HicB is a bacterial protein, annotated as a pilus assembly protein, and the chain used here may be just one domain of it. The site is a patch of short strands and loops bordered by helix, and the binder is a nanobody of 113 residues.

Target sequence: MKPEDRYHRFVRWSDEDQCYIGYCPDLYFGGTCHGEQEEATYAELCSIVRDEIAHRLAKGEVLPKPAVRATRDLDFAAA

Starting nanobody: DVQLQASGGGSVQAGGSLRLSCVASQNSFIIRLWGWYRQVPGSQRERVALIDLRSATYAGSVEGRFTISRDNAKNSIYLQMNNLKPEDSAVYYCRAGGLEEYWGQGTQVTVSS

Structure prediction before any mutation:
């Protein structure tokens, strides 16, 4: 099990930004990276999260408990 | 709560320059992806520039004239706008990228002929 496996990560297309955006909400506010190719953006996202965990552990920080789940927001209205 | 404050707008003649700033007032969150957006009344907001840790992306209409940059120590980003044109006139907003609902106050940029 890799350190980043504990945190939910996903990539979504953004019509507003016209690109893919990578997310890891347990660690970052909003997106973390962007790109024109979905799979490459996901690979970058995983690298960013891996580096963040390594950085925090090197500083002796306690990692946040994973809280984010893949759950549809029932109050979301279609545009 | 994260509040994003855009500033640095004003009036300039065509060909002039302005530098916009955006600062987050709360540091409890880590922002890695930032955006500048602009809106002319009656139109949809458009993405002007987007920056993450590795790269920046620009709207075609501003590429080569505008430069986004970041200062992580100040939790801030900037937009250097050179060779301004009347069609660049708009309210400019900054946002943490990928968030759809956190629009702060914008800053007016007016470019006259």
């Amino acid at each position: 099990m890799k350190p980043e496996d504990r945190y939910h990560r996903f990539v979504r297309w953004s019509d507003e930004d016209q690109c893919y955006i990578g997310y890891c909400p347990d660690l970052y506010f909003g997106g973390t990276c962007h790109g024109e190719q979905e799979e490459a953006t996901y690979a970058e996202l995983c690298s960013i999260v891996r580096d963040e965990i390594a950085h925090r552990l090197a500083k002796g920080e306690v990692l946040p408990k994973p809280a984010v789940r893949a759950t549809r927001d029932l109050d979301f209205a279609a545009a | 709560d994260v509040q994003l404050q855009a500033s640095g707008g004003g009036s300039v003649q065509a060909g002039g320059s302005l530098r916009l700033s955006c600062v987050a007032s709360q540091n409890s969150f880590i922002i890695r992806l930032w955006g500048w957006y602009r809106q002319v009344p009656g139109s949809q907001r458009e993405r002007v520039a987007l920056i993450d840790l590795r790269s920046a992306t620009y709207a075609g209409s501003v590429e080569g004239r505008f430069t986004i940059s970041r200062d992580n120590a100040k939790n801030s980003i900037y937009l250097q706008m050179n060779n301004l044109k009347p069609e660049d006139s708009a309210v400019y907003y900054c946002r943490a990228g990928g968030l759809e609902e956190y629009w702060g106050q914008g800053t007016q940029v007016t470019v006259s002929s």

Every structure here is predicted, and each verdict on binding is computed from the modelled interface rather than measured. Numbering runs sequentially along each chain, and residues belong to the nanobody unless marked as the target's.

At the outset, CDR1 lies along the target's Tyr28 to Thr32 stretch, and CDR2 gathers around target His34. CDR3 and part of the framework meet an acidic loop carrying target Glu16 and Asp17. Each design is made from the best so far, which I call the template.

The first design is Arg95Thr + Gly97Ser, both in CDR3. Arg95 forms salt bridges with target Glu16 and Asp17, while Gly97 makes a backbone hydrogen bond with target Gly31. Predicted affinity is lower. Ser97 keeps the backbone bond, but Thr95 has no steady partner. Although Arg45 picks up target Glu16, it probably cannot make up for an arginine that served both carboxylates.

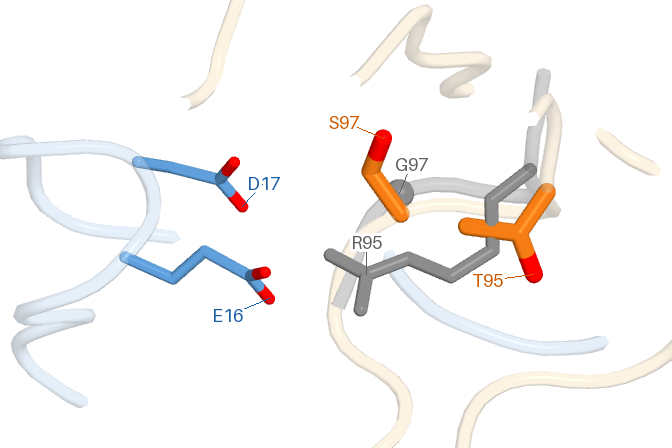
Arg95Thr + Gly97Ser near target Glu16 and Asp17, with old side chains in gray, new ones in orange and target residues in blue. Each close-up shows one of several predicted models, with close polar atoms joined by dashes; the text goes by what most predictions agree on, which may be fewer bonds.

Ile30Leu + Ser55Arg + Gly97Asp alters all three CDRs. Ile30 rests on target Tyr28 and bonds to the backbone of target Phe29, Ser55 grazes target His34, and Gly97 pairs with target Gly31. The combination is predicted to diminish binding. Arg55 bonds to the backbone of target His34, and Asp97 to target Tyr23 and Gly31, but the nanobody shifts and Leu30 loses steady contact. The weakened CDR1 contact may be the cost, though no single replacement can be blamed.

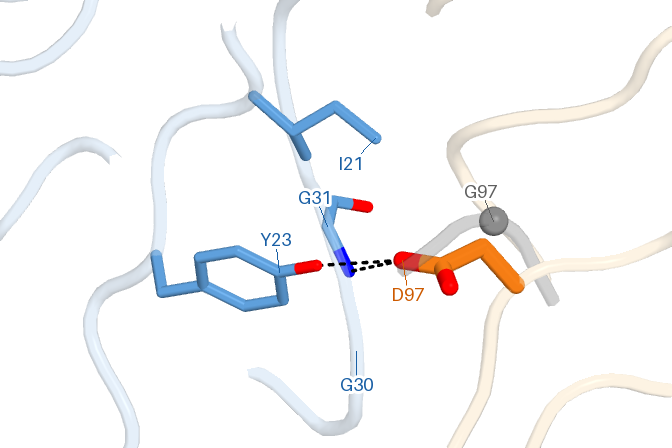
Gly97Asp beside target Ile21, Tyr23, Gly30 and Gly31.

In Arg32Gly + Gly98Tyr, the outgoing CDR1 arginine lies against target Tyr28 and Thr32 and pairs with target Glu52, while the backbone of Gly98 in CDR3 bonds to target Tyr23. Predicted affinity is higher, and this becomes the template. Tyr98 keeps that bond and adds packing against target Ile21. Gly32 hardly contacts anything, but Leu33 takes over from Gly97 in bonding to the backbone of target Gly31, and Leu53 reaches target Tyr28. Removing bulk may let these neighbours settle in, although the tyrosine could equally contribute.

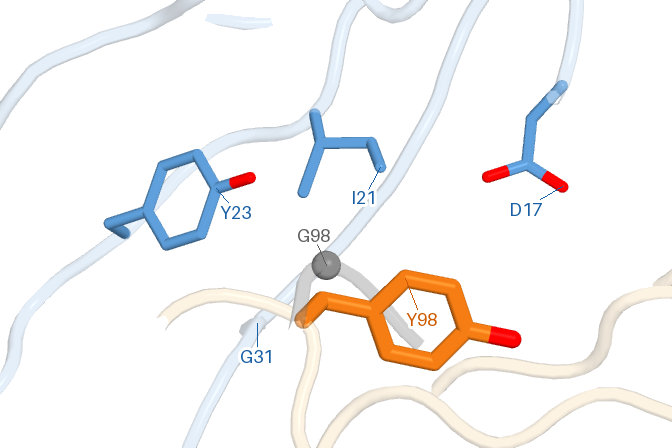
Gly98Tyr with target Asp17, Ile21, Tyr23 and Gly31.

Next is Ile30Leu + Thr57Tyr + Arg95Asn. Ile30 now touches target Glu52 as well as Tyr28 and Phe29, Thr57 in CDR2 hydrogen bonds to target His34, and Arg95 holds the target's acidic loop. This design has a much lower predicted affinity. Leu30 adds a backbone bond to target Leu27 and Tyr57 reaches target Glu36, yet Asn95 makes no lasting contact. As in the first design, the missing positive charge is the likeliest explanation.

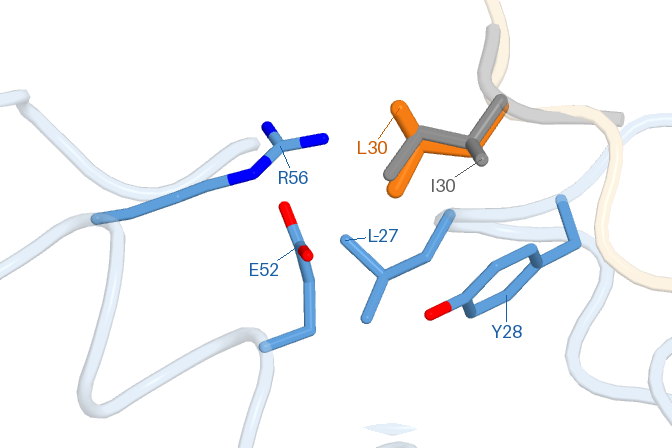
Ile30Leu among target Leu27, Tyr28, Glu52 and Arg56.

Leu53Val + Leu99Met exchanges two hydrophobic residues: Leu53 of CDR2 sits on target Tyr28, and Leu99 of CDR3 on target Tyr23, Pro25 and Gly30. Predicted affinity is essentially unchanged, so the template stays. Val53 adds contacts with target Thr32 and Ile48, and Met99 trades target Gly30 for Phe10, while Ile30 lets go of target Glu52. One nonpolar arrangement seems about as good as the other.

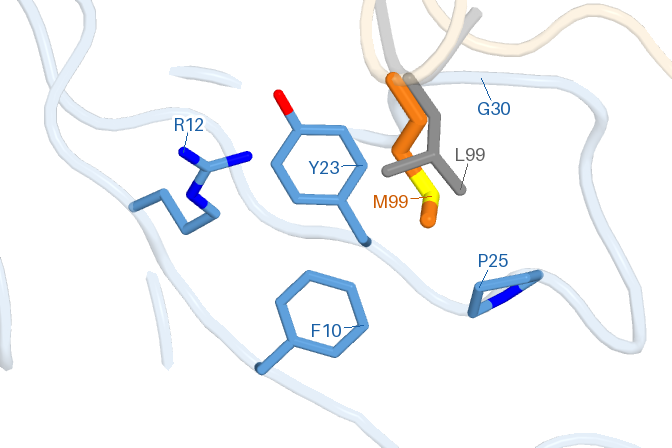
Leu99Met near target Phe10, Tyr23, Pro25 and Gly30.

With Ile30Leu + Tyr98Lys, the isoleucine beside target Tyr28, Phe29 and Glu52 changes along with the tyrosine on target Ile21 and Tyr23. The pair is predicted to boost binding and is carried forward. Leu30 makes backbone bonds to both Leu27 and Phe29 of the target. Lys98 lies along target Ile21 and Tyr23 and forms salt bridges with target Glu16 and Asp17, as Arg95 gives up the latter. Either the extra backbone pairing or the added charge by the acidic loop could explain the gain.

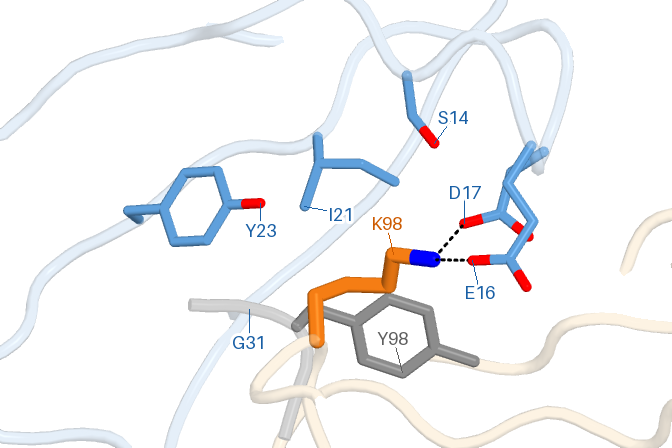
Tyr98Lys with target Glu16, Asp17, Ile21 and Tyr23.

Ser55Arg + Gly97Asp is then made on this template, where Ser55 only brushes target His34 and Gly97 skims target Phe29 to Gly31. Predicted affinity is far lower. Both new residues form hydrogen bonds as before, but the nanobody again shifts, and Leu30 loses target Leu27 and Glu52. Asp97 puts a carboxylate close to target Asp17, so charge repulsion is a plausible cause.

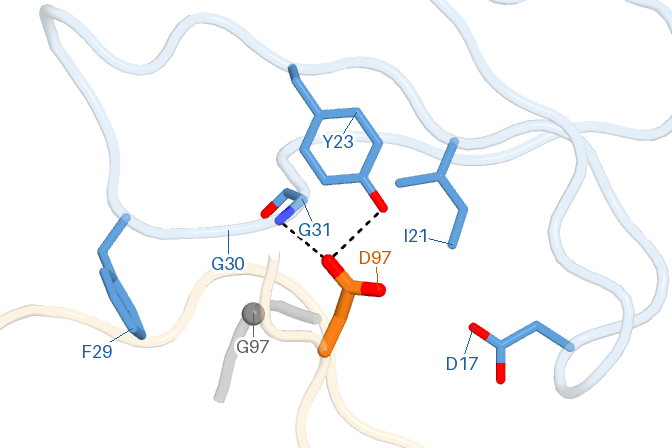
Gly97Asp beside target Asp17, Tyr23 and Gly31.

Phe29Trp + Lys98Val enlarges a CDR1 ring that lies against target Asp26, Tyr28 and Phe29, and replaces the lysine paired with the target's acidic loop. There is little change in predicted affinity, and neither replacement is kept. Trp29 covers much the same stretch, while Val98 only grazes target Asp17 and Ile21. Gly97 regains its bond to target Gly31. The lysine's salt bridges therefore look dispensable, unless these other changes offset their loss.

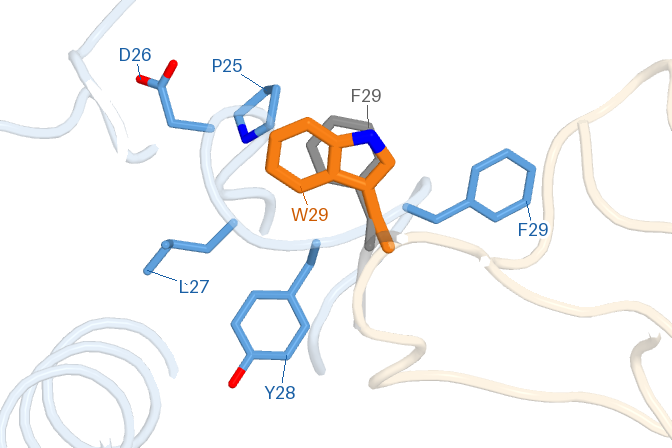
Nanobody Phe29Trp against the target's Pro25 to Phe29 segment.

Phe29Ser + Ser55Arg + Lys98Leu replaces that same ring and lysine, together with the serine at the edge of target His34. Predicted affinity is higher, making this the new template. Ser29 still touches target Phe29, and Arg55 bonds to the backbone of target His34 and pairs with target Glu36. Leu98 rests against target Asp17, which recovers its salt bridge to Arg95, while Leu53 gains target Ile48 and Gly97 bonds to target Gly31. The credit cannot be divided, but tolerance of Arg55 here points to Asp97 as the earlier problem.

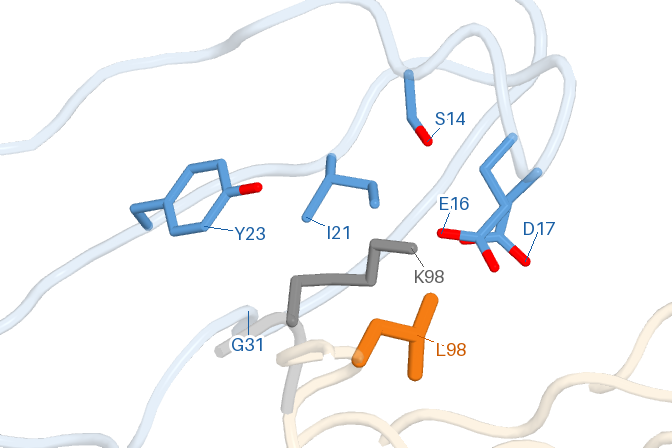
Lys98Leu near target Glu16, Asp17, Ile21 and Tyr23.

In Gly32Asn + Thr57Ser, the glycine makes only glancing contact with target Tyr28, Gly31 and Thr32, and the threonine both touches and bonds to target His34. These replacements are predicted to diminish binding sharply. Ser57 keeps the hydrogen bond but not the packing. Asn32 presses on target Tyr28 and Thr32, while Leu53 loses target Tyr28 and Ile48 and Leu30 loses target Glu52. I suspect a side chain at 32 crowds out its neighbours.

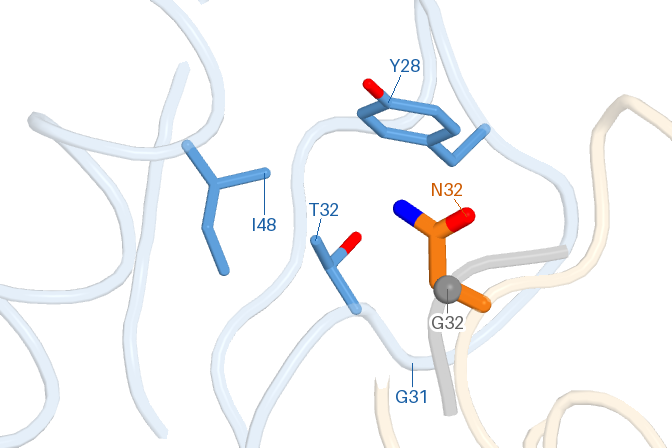
Gly32Asn among target Tyr28, Gly31, Thr32 and Ile48.

Leu33Thr + Leu53Arg changes two leucines: Leu33 spans target Ile21, Gly31, Thr32 and His34, and Leu53 lies on target Tyr28 and Ile48. Predicted affinity comes out much lower. Thr33 retains the backbone bond to target Gly31 and adds another hydrogen bond there, but no longer reaches target Ile21 or His34. Arg53 forms no salt bridge despite being near target Asp51 and Glu52. Lost hydrophobic packing at either position could account for this.

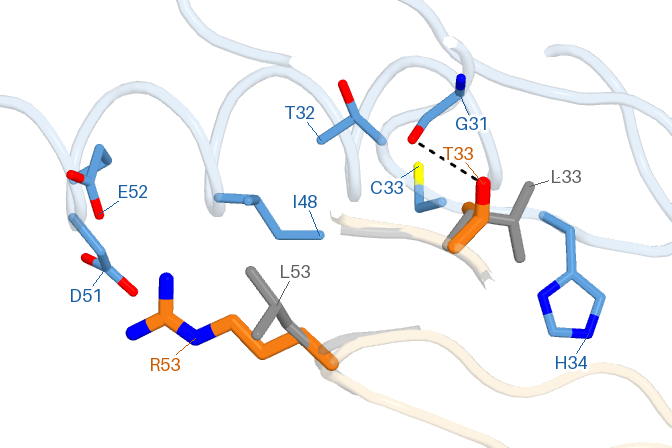
Leu33Thr + Leu53Arg with target Gly31 to His34, Ile48, Asp51 and Glu52.

Gly32Ser + Leu33Asn + Tyr102Trp takes in the lightly contacting glycine, the leucine between target Ile21 and His34, and a CDR3 tyrosine resting on target Phe29. The trio is predicted to diminish binding greatly. Ser32 and Asn33 hydrogen bond to the target backbone at Thr32 and Cys33, but Asn33 misses target Ile21 and His34, Trp102 finds no stable contact, and Arg95 loses target Glu16. New polar bonds seem a poor exchange for leucine packing, perhaps because polar groups must shed water to form them.

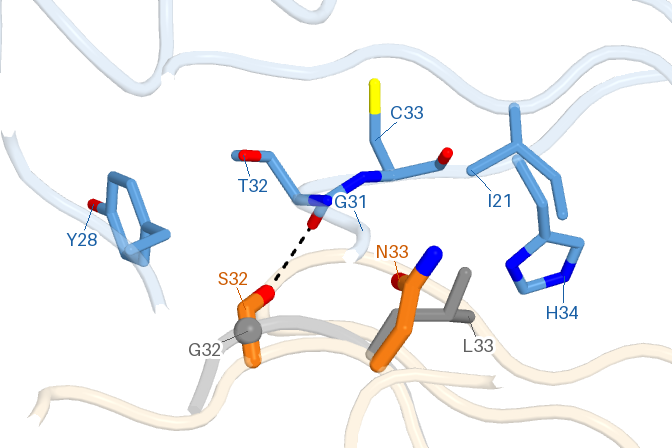
Gly32Ser + Leu33Asn beside target Ile21, Tyr28 and Gly31 to His34.

Arg55Ser + Tyr102Arg replaces the arginine engaging target His34 and Glu36 and the tyrosine on target Phe29. Predicted affinity holds about level, and the template is retained. Both new residues make only faint contact, while Leu33 adds target Cys33. Neither the Arg55 salt bridge nor the Tyr102 packing appears essential.

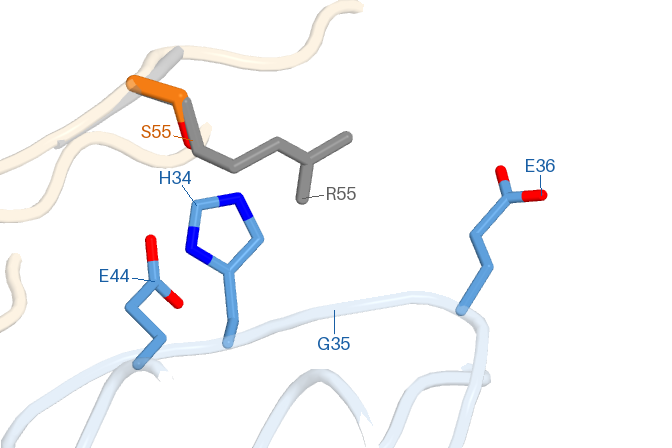
Arg55Ser near target His34, Gly35, Glu36 and Glu44.

For Leu30Phe + Leu33Gln + Gly97Gln, all three outgoing residues make backbone bonds: Leu30 to target Leu27 and Phe29, and the other two to target Gly31. The result is a far lower predicted affinity. The nanobody moves, Phe30 keeps only its packing on target Tyr28, and Leu99 and Tyr102 leave target Phe29. Both glutamines still bond to target Gly31, and Gln97 touches target Ile21 in place of residue 33. The larger side chains probably fit poorly where the two backbones run so close.

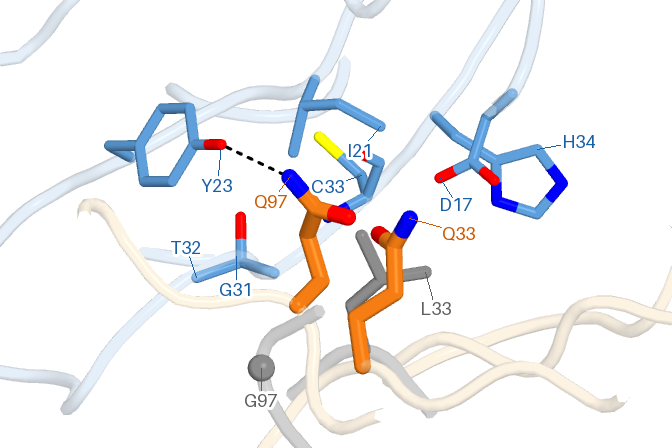
Leu33Gln + Gly97Gln with target Ile21, Tyr23 and Gly31 to His34.

Leu50His + Leu98Asn involves a CDR2 leucine on target His34 and the CDR3 leucine on target Asp17. Here predicted affinity is lower. Both new side chains hydrogen bond to target Asp17, which loses its salt bridge to Arg95. They may compete with the arginine without supplying the compensating charge that Lys98 did.

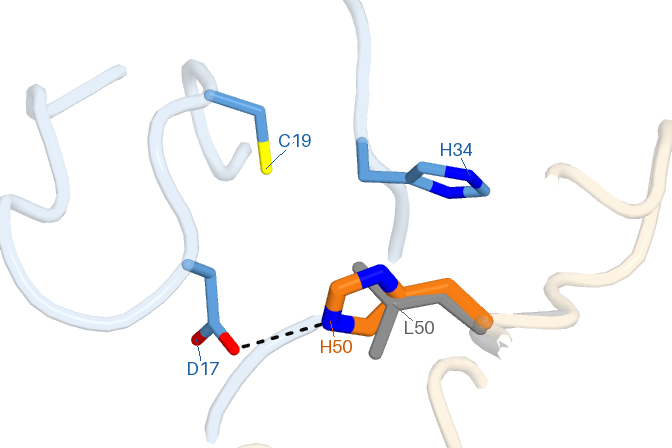
Leu50His beside target Asp17, Cys19 and His34.

Arg95Leu + Gly97Ser returns to the arginine bridging target Glu16 and Asp17 and the glycine bonded to target Gly31. It is predicted to diminish binding severely. Leu95 has no steady contact, and Ser97 touches target Phe29 but loses the backbone bond. Threonine, asparagine and leucine at 95 all fail to engage the acidic loop, which suggests that the charge matters, although none was tested alone.

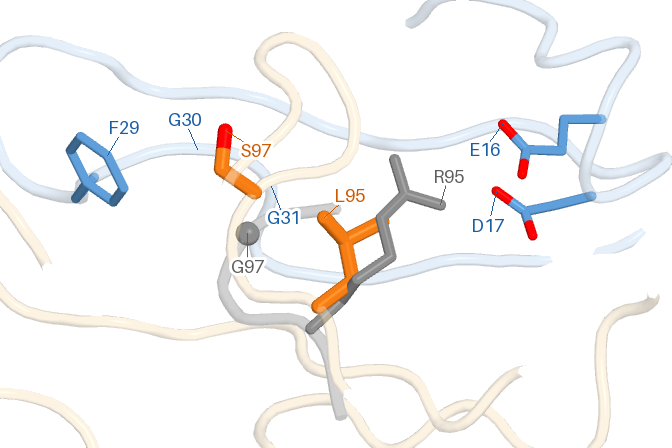
Arg95Leu + Gly97Ser with target Glu16, Asp17 and Phe29 to Gly31.

The best design overall is thus the template made by Phe29Ser + Ser55Arg + Lys98Leu. Relative to the start it carries Phe29Ser + Ile30Leu + Arg32Gly + Ser55Arg + Gly98Leu. Its predicted affinity is much higher, and its interface is modelled with confidence.

Final nanobody: DVQLQASGGGSVQAGGSLRLSCVASQNSSLIGLWGWYRQVPGSQRERVALIDLRRATYAGSVEGRFTISRDNAKNSIYLQMNNLKPEDSAVYYCRAGLLEEYWGQGTQVTVSS

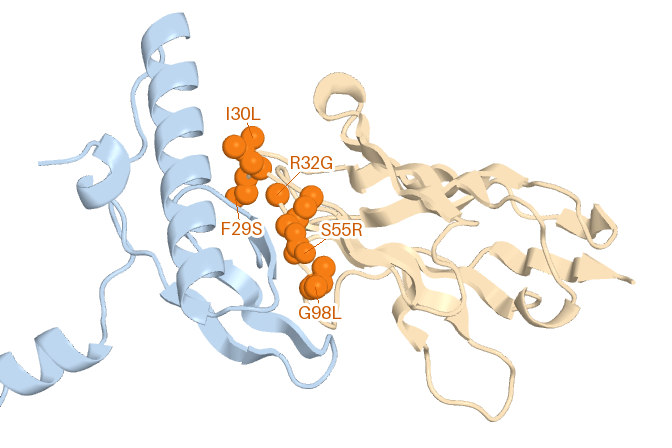
The final complex, with the target in pale blue, the nanobody in pale orange and side chains that differ from the start as orange spheres.

Since replacements always came in groups, the preferences of this site are inferences. The predictions favor a CDR1 that lies close along the target backbone: leucine at 30 pairing with target Leu27 and Phe29, glycine at 32 leaving room, and leucine at 33 spanning target Ile21 and His34. They also favor an aliphatic residue at 53, leucine or valine, against target Tyr28 and Ile48, and arginine at 95 facing target Glu16 and Asp17. Around this core, Leu50 and Thr57 meet target His34, and Gly97 bonds to target Gly31. Tyr37 and Arg47 on target Asp17, Asp52 on target His34, and Arg54 on the target helix also contribute contacts but were never varied.

Positions 29, 55, 98, 99 and 102 appear more forgiving. For predicted affinity, the things to avoid are polar replacements for the leucines at 33 and 53, a side chain at 32, an aromatic ring at 30, an acid at 97, and anything that leaves the target's acidic loop without a positively charged partner.